Q: A glutamate in one of the target's loops, right after a tryptophan, lies amid a largely acidic site. The target is a bacterial protein with a PUA-like domain, predicted to bind RNA, and the binder is a 71-residue minibinder.

Target sequence: MNYWLMKSEPDVYSWDDLVRDKKTVWEGVRNYQARNNLKAMKKGDLAFFYHSNEGKAIVGIAKIVKEHYPDPTDNEWSVVDISPDKKLKTPITLAQIKSDKRLTDMALVRVSRLSVQPVKKEEFDMVIALSEGK

Starting binder: QLSLFEILLAEIHEFYYKFFSKYNLNASLFKRIVYRIVRRLLKKNGIKMSKKDIKKLVKRLIKKFNKLMKQ

Here is the predicted structure of the unmutated complex.
Amino acid sequence: MNYWLMKSEPDVYSWDDLVRDKKTVWEGVRNYQARNNLKAMKKGDLAFFYHSNEGKAIVGIAKIVKEHYPDPTDNEWSVVDISPDKKLKTPITLAQIKSDKRLTDMALVRVSRLSVQPVKKEEFDMVIALSEGK
Amino acid sequence: QLSLFEILLAEIHEFYYKFFSKYNLNASLFKRIVYRIVRRLLKKNGIKMSKKDIKKLVKRLIKKFNKLMKQ
């Protein structure tokens, strides 16, 4: 099982929108590294849902429910389908992640412009632990 | 000569038929894709527009598109 983080502008598509929809096509990726990450996803993988821009926080966990397939508007690019899995008990901000020595190696900190990125299992578990009560 | 609005509407129409034939298309996904089409085309043509104005344009485009599809 692999772990990921996916960025969304909340005023375009929020966690609450994903919960309402129950499933969505994760479309609009036009960066080669992000596309390669989509292609590496497996059904059942988990992904942090990260609110970019105004939000700057991880707010939930999505699950990959359909593996990569061609973007219908441009077959050079790829999409996946995701569903909401679990809302974080407390959102974990980018600032909190940057201030935690255990998490400063996360791609979210090191590669700020990558909208779909891998997350190590230990990093994934630490973010969840922080959300739940640290 | 086609206006920006008419160009966008044509692009939305093309996407709708291509996507509708292959995937379930709900209102939320459609709105998000229209928003991306607008942003991409504005950037390509060097047109600057605020997020607020882009959202208004998207709303107008969707309203017009839905009206046309009822005919």
């Amino acid at each position: 099982m692999n772990y990921w983080l996916m960025k969304s502008e909340p005023d375009v598509y929020s966690w609450d929108d994903l919960v309402r929809d129950k499933k969505t096509v994760w479309e609009g990726v036009r960066n080669y590294q992000a596309r390669n990450n989509l292609k590496a996803m497996k059904k059942g993988d988990l992904a942090f849902f990260y609110h970019s821009n105004e939000g700057k926080a991880i707010v939930g966990i999505a699950k990959i429910v359909k593996e990569h397939y061609p973007d219908p508007t441009d077959n050079e690019w790829s999409v996946v389908d995701i569903s909401p899995d679990k809302k974080l008990k407390t959102p974990i901000t980018l600032a909190q992640i940057k201030s935690d020595k255990r998490l400063t190696d996360m791609a979210l900190v090191r590669v700020s412009r990558l909208s779909v990125q891998p997350v190590k299992k230990e990093e994934f578990d630490m973010v969840i632990a922080l959300s739940e009560g640290k | 000569q086609l206006s920006l609005f008419e160009i966008l509407l044509a692009e939305i129409h093309e996407f709708y038929y291509k996507f509708f034939s292959k995937y379930n298309l709900n209102a939320s996904l459609f709105k998000r894709i229209v928003y991306r089409i607008v942003r991409r085309l504005l950037k390509k043509n060097g047109i600057k527009m605020s997020k607020k104005d882009i959202k208004k344009l998207v709303k107008r485009l969707i309203k017009k598109f839905n009206k046309l599809m009822k005919q």

How do they meet?

A: All structures here, and every gain or loss in binding, come from computation and have not been checked by measurement. That glutamate, the target's Glu27, forms salt bridges with Arg32 and Arg36 on the binder's second helix. The binder's first helix lies against the target's Pro72 and Thr73, while lysines on its third reach the target's Asp11 and Glu54.

Q: What do p.Phe15Glu and p.Lys55Arg do to the starting binder?

A: The predicted effect is positive, making this the best design so far. Glu15 rests on the target's Thr73 as phenylalanine did, so that contact needs no ring. Arg55 keeps the salt bridge to the target's Asp11 but no longer packs against it. Elsewhere, binder Lys18 reaches target Thr73, binder Phe19 reaches target Glu27, and binder Tyr23 trades a hydrogen bond with the target's Pro70 backbone for one with Tyr69. Neither substitution can be credited alone.

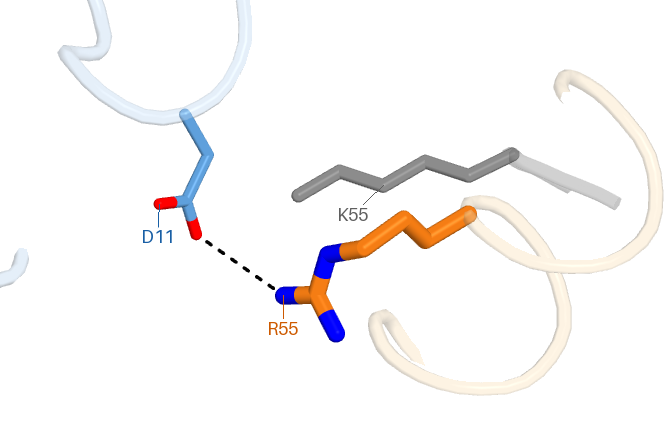
The p.Lys55Arg substitution beside target Asp11, with the old side chain gray, the new one orange and the target's residues blue. Dashes in these pictures mark polar contacts in a single prediction; only those that persist from model to model count as bonds in the text.

Q: Building on that, what about p.Lys22Val?

A: It is predicted to destabilize the complex and is dropped. Both side chains touch the target's Pro72, so the contacts don't explain the loss. Valine's weaker preference for helices may matter, as may removing a positive charge near an acidic target.

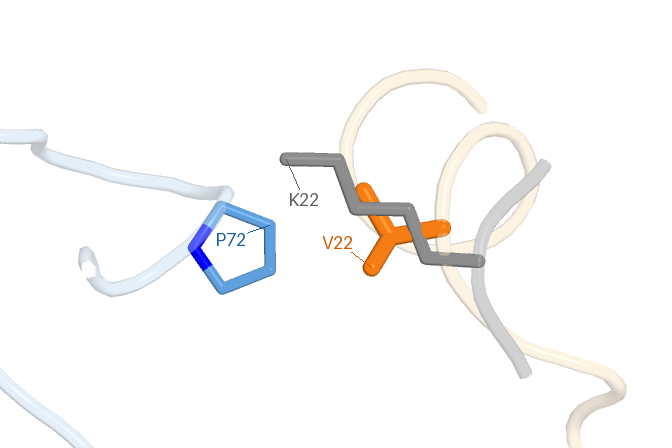
The p.Lys22Val substitution beside target Pro72.

Q: And p.Glu15Asp with p.Phe19Lys and p.Leu29Val?

A: Their predicted effect is negative, so the best design so far stands. The shorter Asp15 loses steady contact with the target's Thr73. Lys19 still touches that threonine but gives up phenylalanine's packing on the target's Glu27 and Pro72. Val29 keeps leucine's partners, target Val25 and Glu27. Thinner coverage by the first helix is a plausible cause.

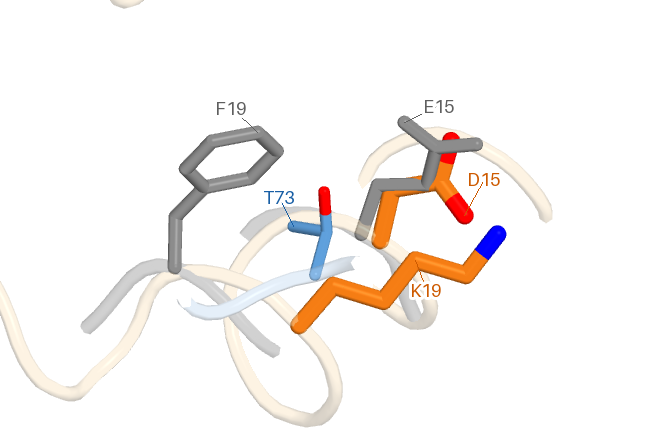
The p.Phe19Lys and p.Glu15Asp substitutions near target Thr73, with the old binder overlaid on the new pose.

Q: Suppose p.Lys18Leu accompanies p.Lys22Val.

A: The pair is predicted to destabilize the complex severely and is discarded. The lysines lay against the target's Thr73 and Pro72, respectively, and the variant has no reliable placement. This exceeds the loss from Val22 alone, suggesting that Lys18 contributes too, perhaps through its charge.

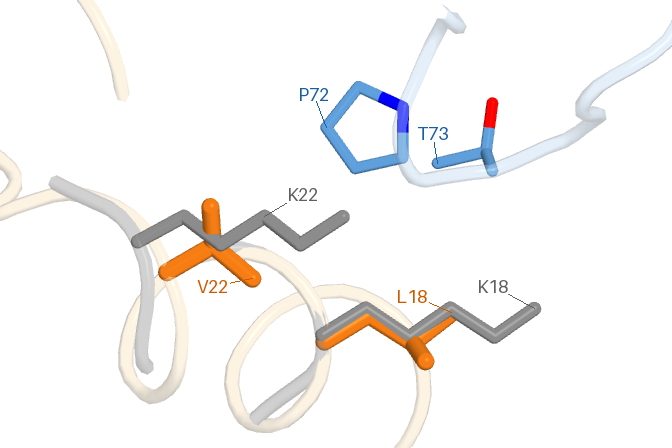
The p.Lys22Val and p.Lys18Leu substitutions near target Pro72 and Thr73, overlaid on the earlier design's pose.

Q: How does p.Lys18Val fare with p.Ser28Lys?

A: The predicted effect is strongly negative, and neither is kept. Binder Lys18 touched target Thr73, and binder Ser28 sat against target Tyr13. With no dependable new pose, one can only infer that lysine crowds the serine's space, or that valine is a poor replacement at 18.

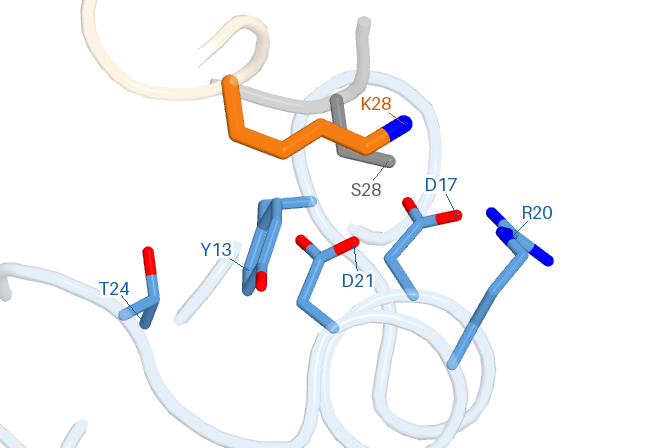
The p.Ser28Lys substitution among target Tyr13, Asp17, Arg20, Asp21 and Thr24.

Q: What follows from p.Phe19Met, p.Arg32Glu and p.Tyr35Glu?

A: A large predicted destabilization, with no settled binding mode, so the variant is set aside. Phe19 covered the target's Glu27, Pro72 and Thr73. Arg32 lay on the target's Val12 and Tyr13 and paired with Glu27, while Tyr35 also covered Val12. The new glutamates probably bring repulsion to an acidic surface and remove nonpolar cover from the valine.

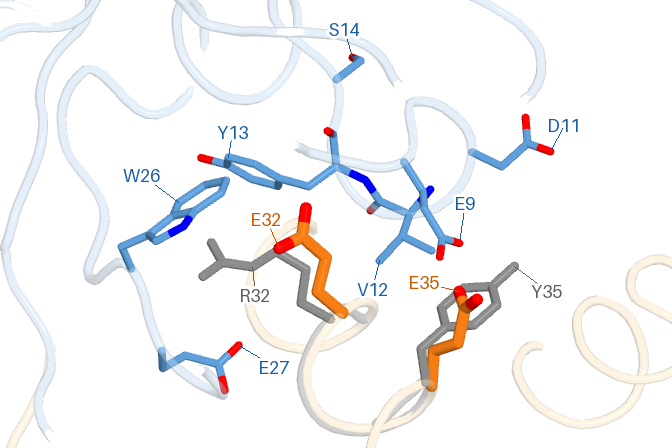
The p.Arg32Glu and p.Tyr35Glu substitutions near target Glu9, Asp11, Val12, Tyr13 and Glu27, overlaid on the earlier pose.

Q: What if p.Phe19Met comes with p.Tyr23His and p.Arg32Lys?

A: This combination is predicted to stabilize the complex and becomes the best design so far. Met19 holds the target's Glu27 and Pro72 but lets go of Thr73. His23 leaves that proline, yet keeps tyrosine's packing on target Val25 and Tyr69 and its hydrogen bond to the latter. Lys32 retains the packing on target Val12 and Tyr13 and the Glu27 salt bridge. It exchanges arginine's hydrogen bonds to target Thr24 and the Val25 backbone for one to the Glu27 backbone.

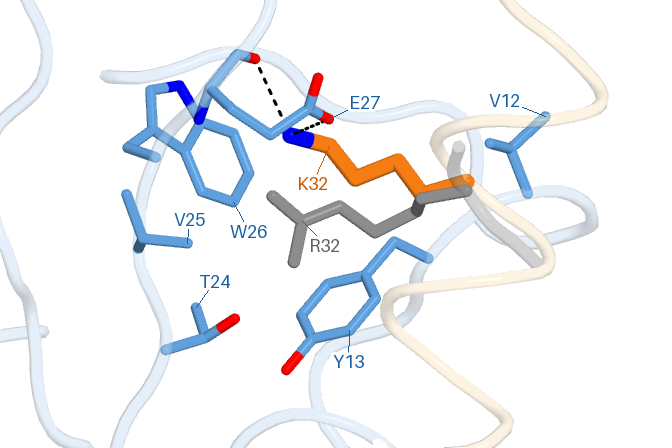
The p.Arg32Lys substitution among target Val12, Tyr13, Thr24, Val25 and Glu27.

Q: And reversing just one of those, with p.Lys32Arg?

A: The predicted effect is negative, so lysine stays. Arginine regains its hydrogen bonds to the target's Thr24 and Val25 backbone, but here loses both the salt bridge and the backbone bond to Glu27. Binder Ser28 also slips off target Asp17. Engaging the glutamate appears to be worth more than those neutral partners.

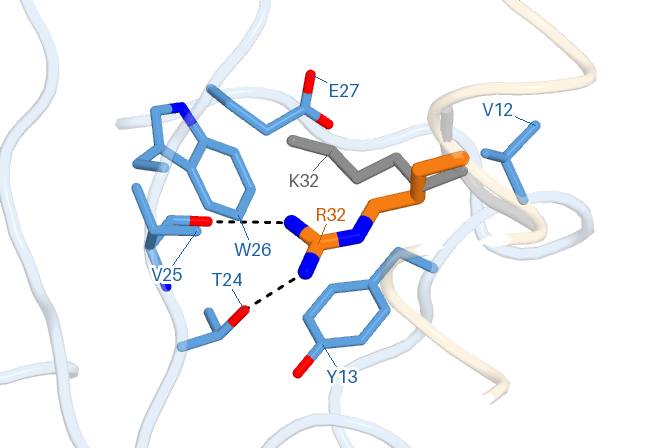
The p.Lys32Arg substitution among target Val12, Tyr13, Thr24, Val25 and Glu27.

Q: How about p.His23Gln plus p.Lys31Glu?

A: Together they are predicted to destabilize the complex greatly, and both are dropped. His23 lay on the target's Val25 and Tyr69, while Lys31 touched target Val12 and hydrogen-bonded to the Asp11 backbone. No trustworthy pose remains. Glutamine lacks a flat ring, and glutamate cannot donate lysine's hydrogen bond, so either could be responsible.

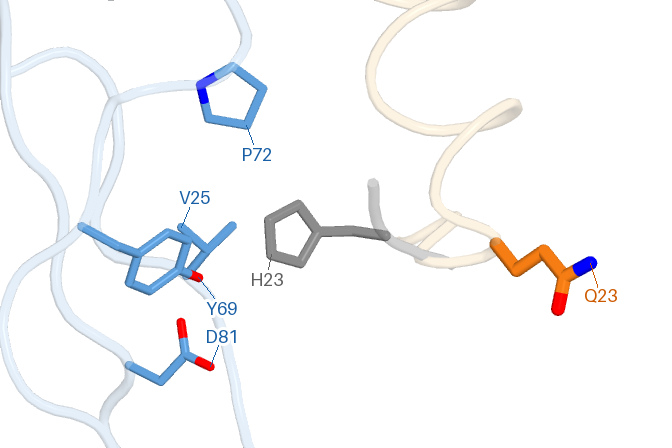
The p.His23Gln substitution near target Val25, Tyr69, Pro72 and Asp81, overlaid on the earlier pose.

Q: Where do p.Tyr35Phe and p.Arg55Lys lead?

A: To a new best design so far, as the predicted effect is positive. Phe35 covers the target's Val12 just as tyrosine did, suggesting that the hydroxyl is dispensable. The restored Lys55 keeps the salt bridge to target Asp11 and packs against it again. Their separate shares are unknown.

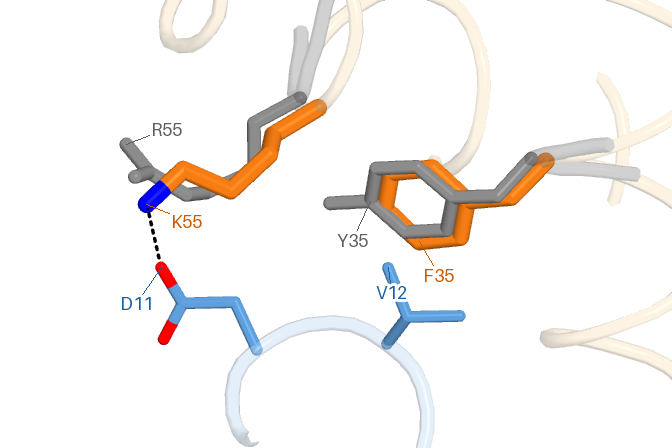
The p.Tyr35Phe and p.Arg55Lys substitutions beside target Asp11 and Val12.

Q: What happens with p.Met19Leu and p.Ser28Asp?

A: The predicted effect is sharply negative, and the variant is rejected. Met19 spanned the target's Glu27 and Pro72. Ser28 nestled against target Tyr13 and Asp17 and hydrogen-bonded to Arg20. The variant finds no convincing placement, possibly because the new aspartate faces target Asp17, though branched leucine might also fit less well than methionine.

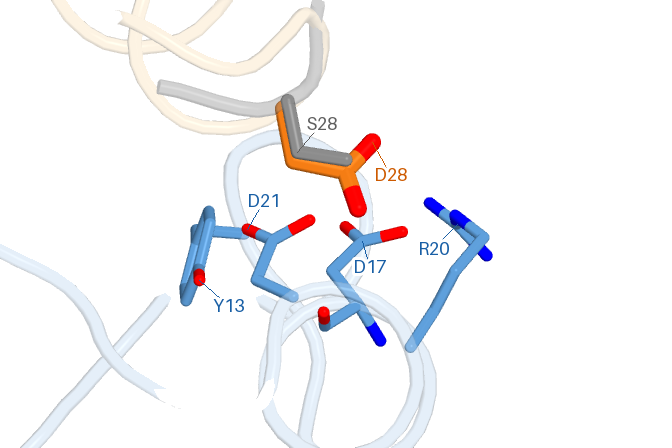
The p.Ser28Asp substitution near target Tyr13, Asp17, Arg20 and Asp21, overlaid on the earlier pose.

Q: And p.Leu29Val with p.Phe35Ala?

A: These are predicted to destabilize the complex heavily and are not retained. Leu29 only grazed the target around Val25, whereas Phe35 sat on the target's Val12. The new arrangement is too uncertain to read. An earlier variant with Val29 still docked, which points tentatively to alanine leaving that target valine uncovered.

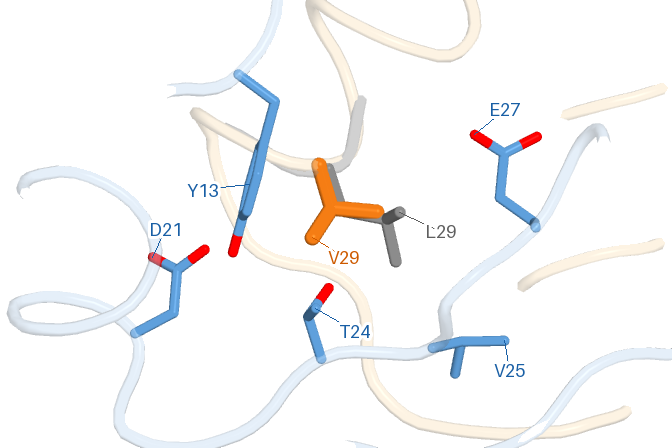
The p.Leu29Val substitution near target Tyr13, Asp21, Thr24, Val25 and Glu27, overlaid on the earlier pose.

Q: What does p.Asn26Thr do by itself?

A: It is predicted to stabilize the complex, giving a new best design so far. In the loop before the binder's second helix, asparagine only brushed the target's Asp21. Threonine packs against it and forms a hydrogen bond, while binder Ser28 gains a hydrogen bond to target Asp17. Threonine often caps the start of a helix, and may hold both hydroxyls toward these aspartates.

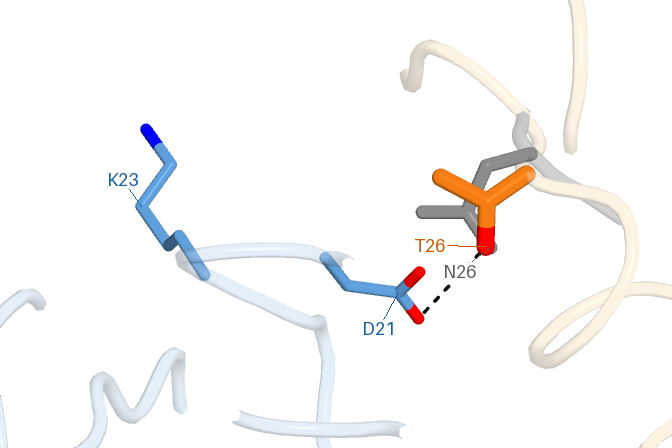
The p.Asn26Thr substitution beside target Asp21 and Lys23.

Q: What comes of p.Lys22Pro, p.Arg36Leu and p.Lys55His?

A: A strongly negative predicted effect, so none carries forward. Lys22 touched the target's Pro72, while Arg36 and Lys55 formed salt bridges with target Glu27 and Asp11, respectively. The variant cannot be placed with confidence. Leucine and mostly neutral histidine would forfeit those charge pairs, and proline may distort the first helix.

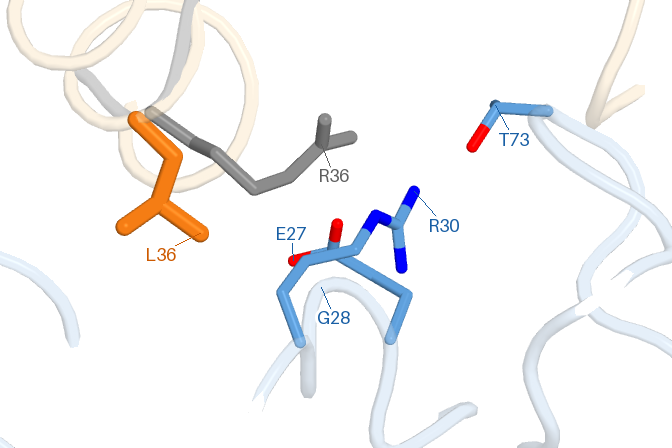
The p.Arg36Leu substitution near target Glu27, Gly28, Arg30 and Thr73, overlaid on the earlier pose.

Q: What about p.Ala10Glu with p.Lys18Leu?

A: The pair is predicted to destabilize the complex badly and is discarded. Ala10 had no lasting contact with the target, Lys18 rested on target Thr73, and no credible pose emerges. The contacts say little about so large a loss, though both substitutions make the binder less positive toward an acidic site.

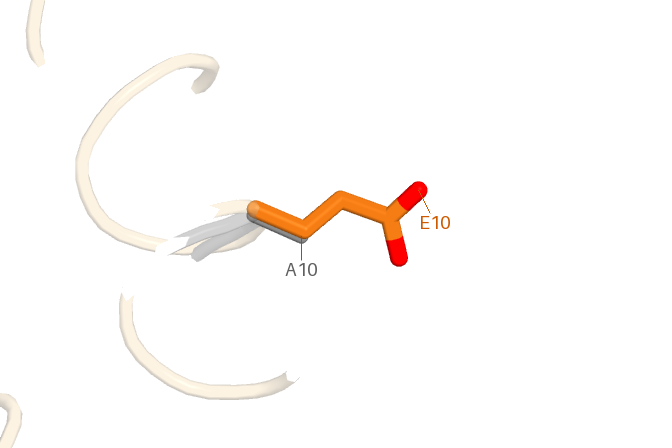
The p.Ala10Glu substitution, overlaid on the earlier pose, with no target residue close enough to draw.

Q: And p.Ser28Asp on its own?

A: The predicted effect is again strongly negative, so serine stays. It lay against the target's Tyr13 and Asp17 and hydrogen-bonded to Asp17 and Arg20, whereas the aspartate variant has no well-defined pose. Repulsion from the target's Asp17 and Asp21 probably outweighs any attraction to Arg20. Since the variant with lysine here also lost its pose, size may matter as well as charge.

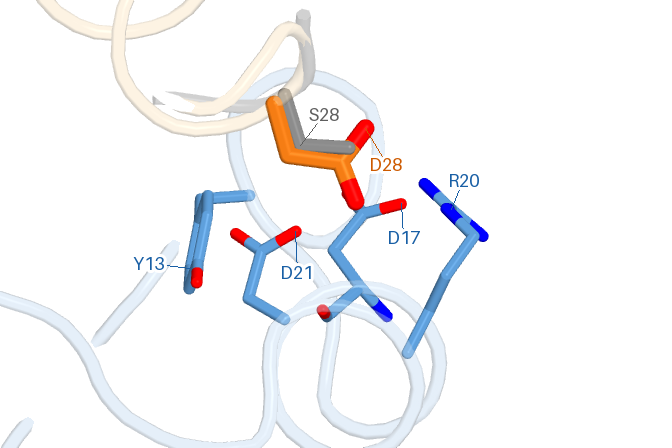
The p.Ser28Asp substitution among target Tyr13, Asp17, Arg20 and Asp21, overlaid on the earlier pose.

Q: Which design is best overall?

A: The one carrying p.Phe15Glu, p.Phe19Met, p.Tyr23His, p.Asn26Thr, p.Arg32Lys and p.Tyr35Phe, with position 55 back at lysine. It is predicted to bind far better than the starting binder, with a confidently modelled interface.

Final binder: QLSLFEILLAEIHEEYYKMFSKHNLTASLFKKIVFRIVRRLLKKNGIKMSKKDIKKLVKRLIKKFNKLMKQ

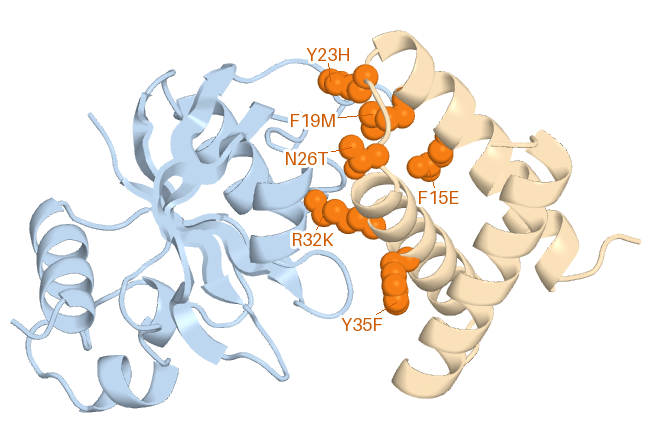
The whole final complex, with the target pale blue, the binder pale orange and side chains that differ from the start as orange spheres.

Q: So what does this target want from a binder?

A: The predictions favor positive side chains facing its acidic residues: binder Lys32 and Arg36 at target Glu27, and binder Arg39, Lys51 and Lys55 around target Glu9, Asp11 and Glu54. They also favor small hydroxyl side chains, with binder Thr26 at target Asp21 and binder Ser28 between target Asp17 and Arg20. Single substitutions support Lys22, Thr26, Ser28 and Lys32 most directly.

With less certainty, they favor an aromatic ring at binder position 35 and lysine at 31 over target Val12, and histidine at 23 against target Val25 and Tyr69. Long side chains at binder positions 15, 18, 19 and 22 appear to suit the target's Pro72 and Thr73.

The predictions disfavor aspartate at binder position 28, valine at 22 and, in this setting, arginine at 32. Combined substitutions also argue against acids at 31, 32 or 35, shrinking the side chain at 35, and replacing the positive residues along the interface with nonpolar ones.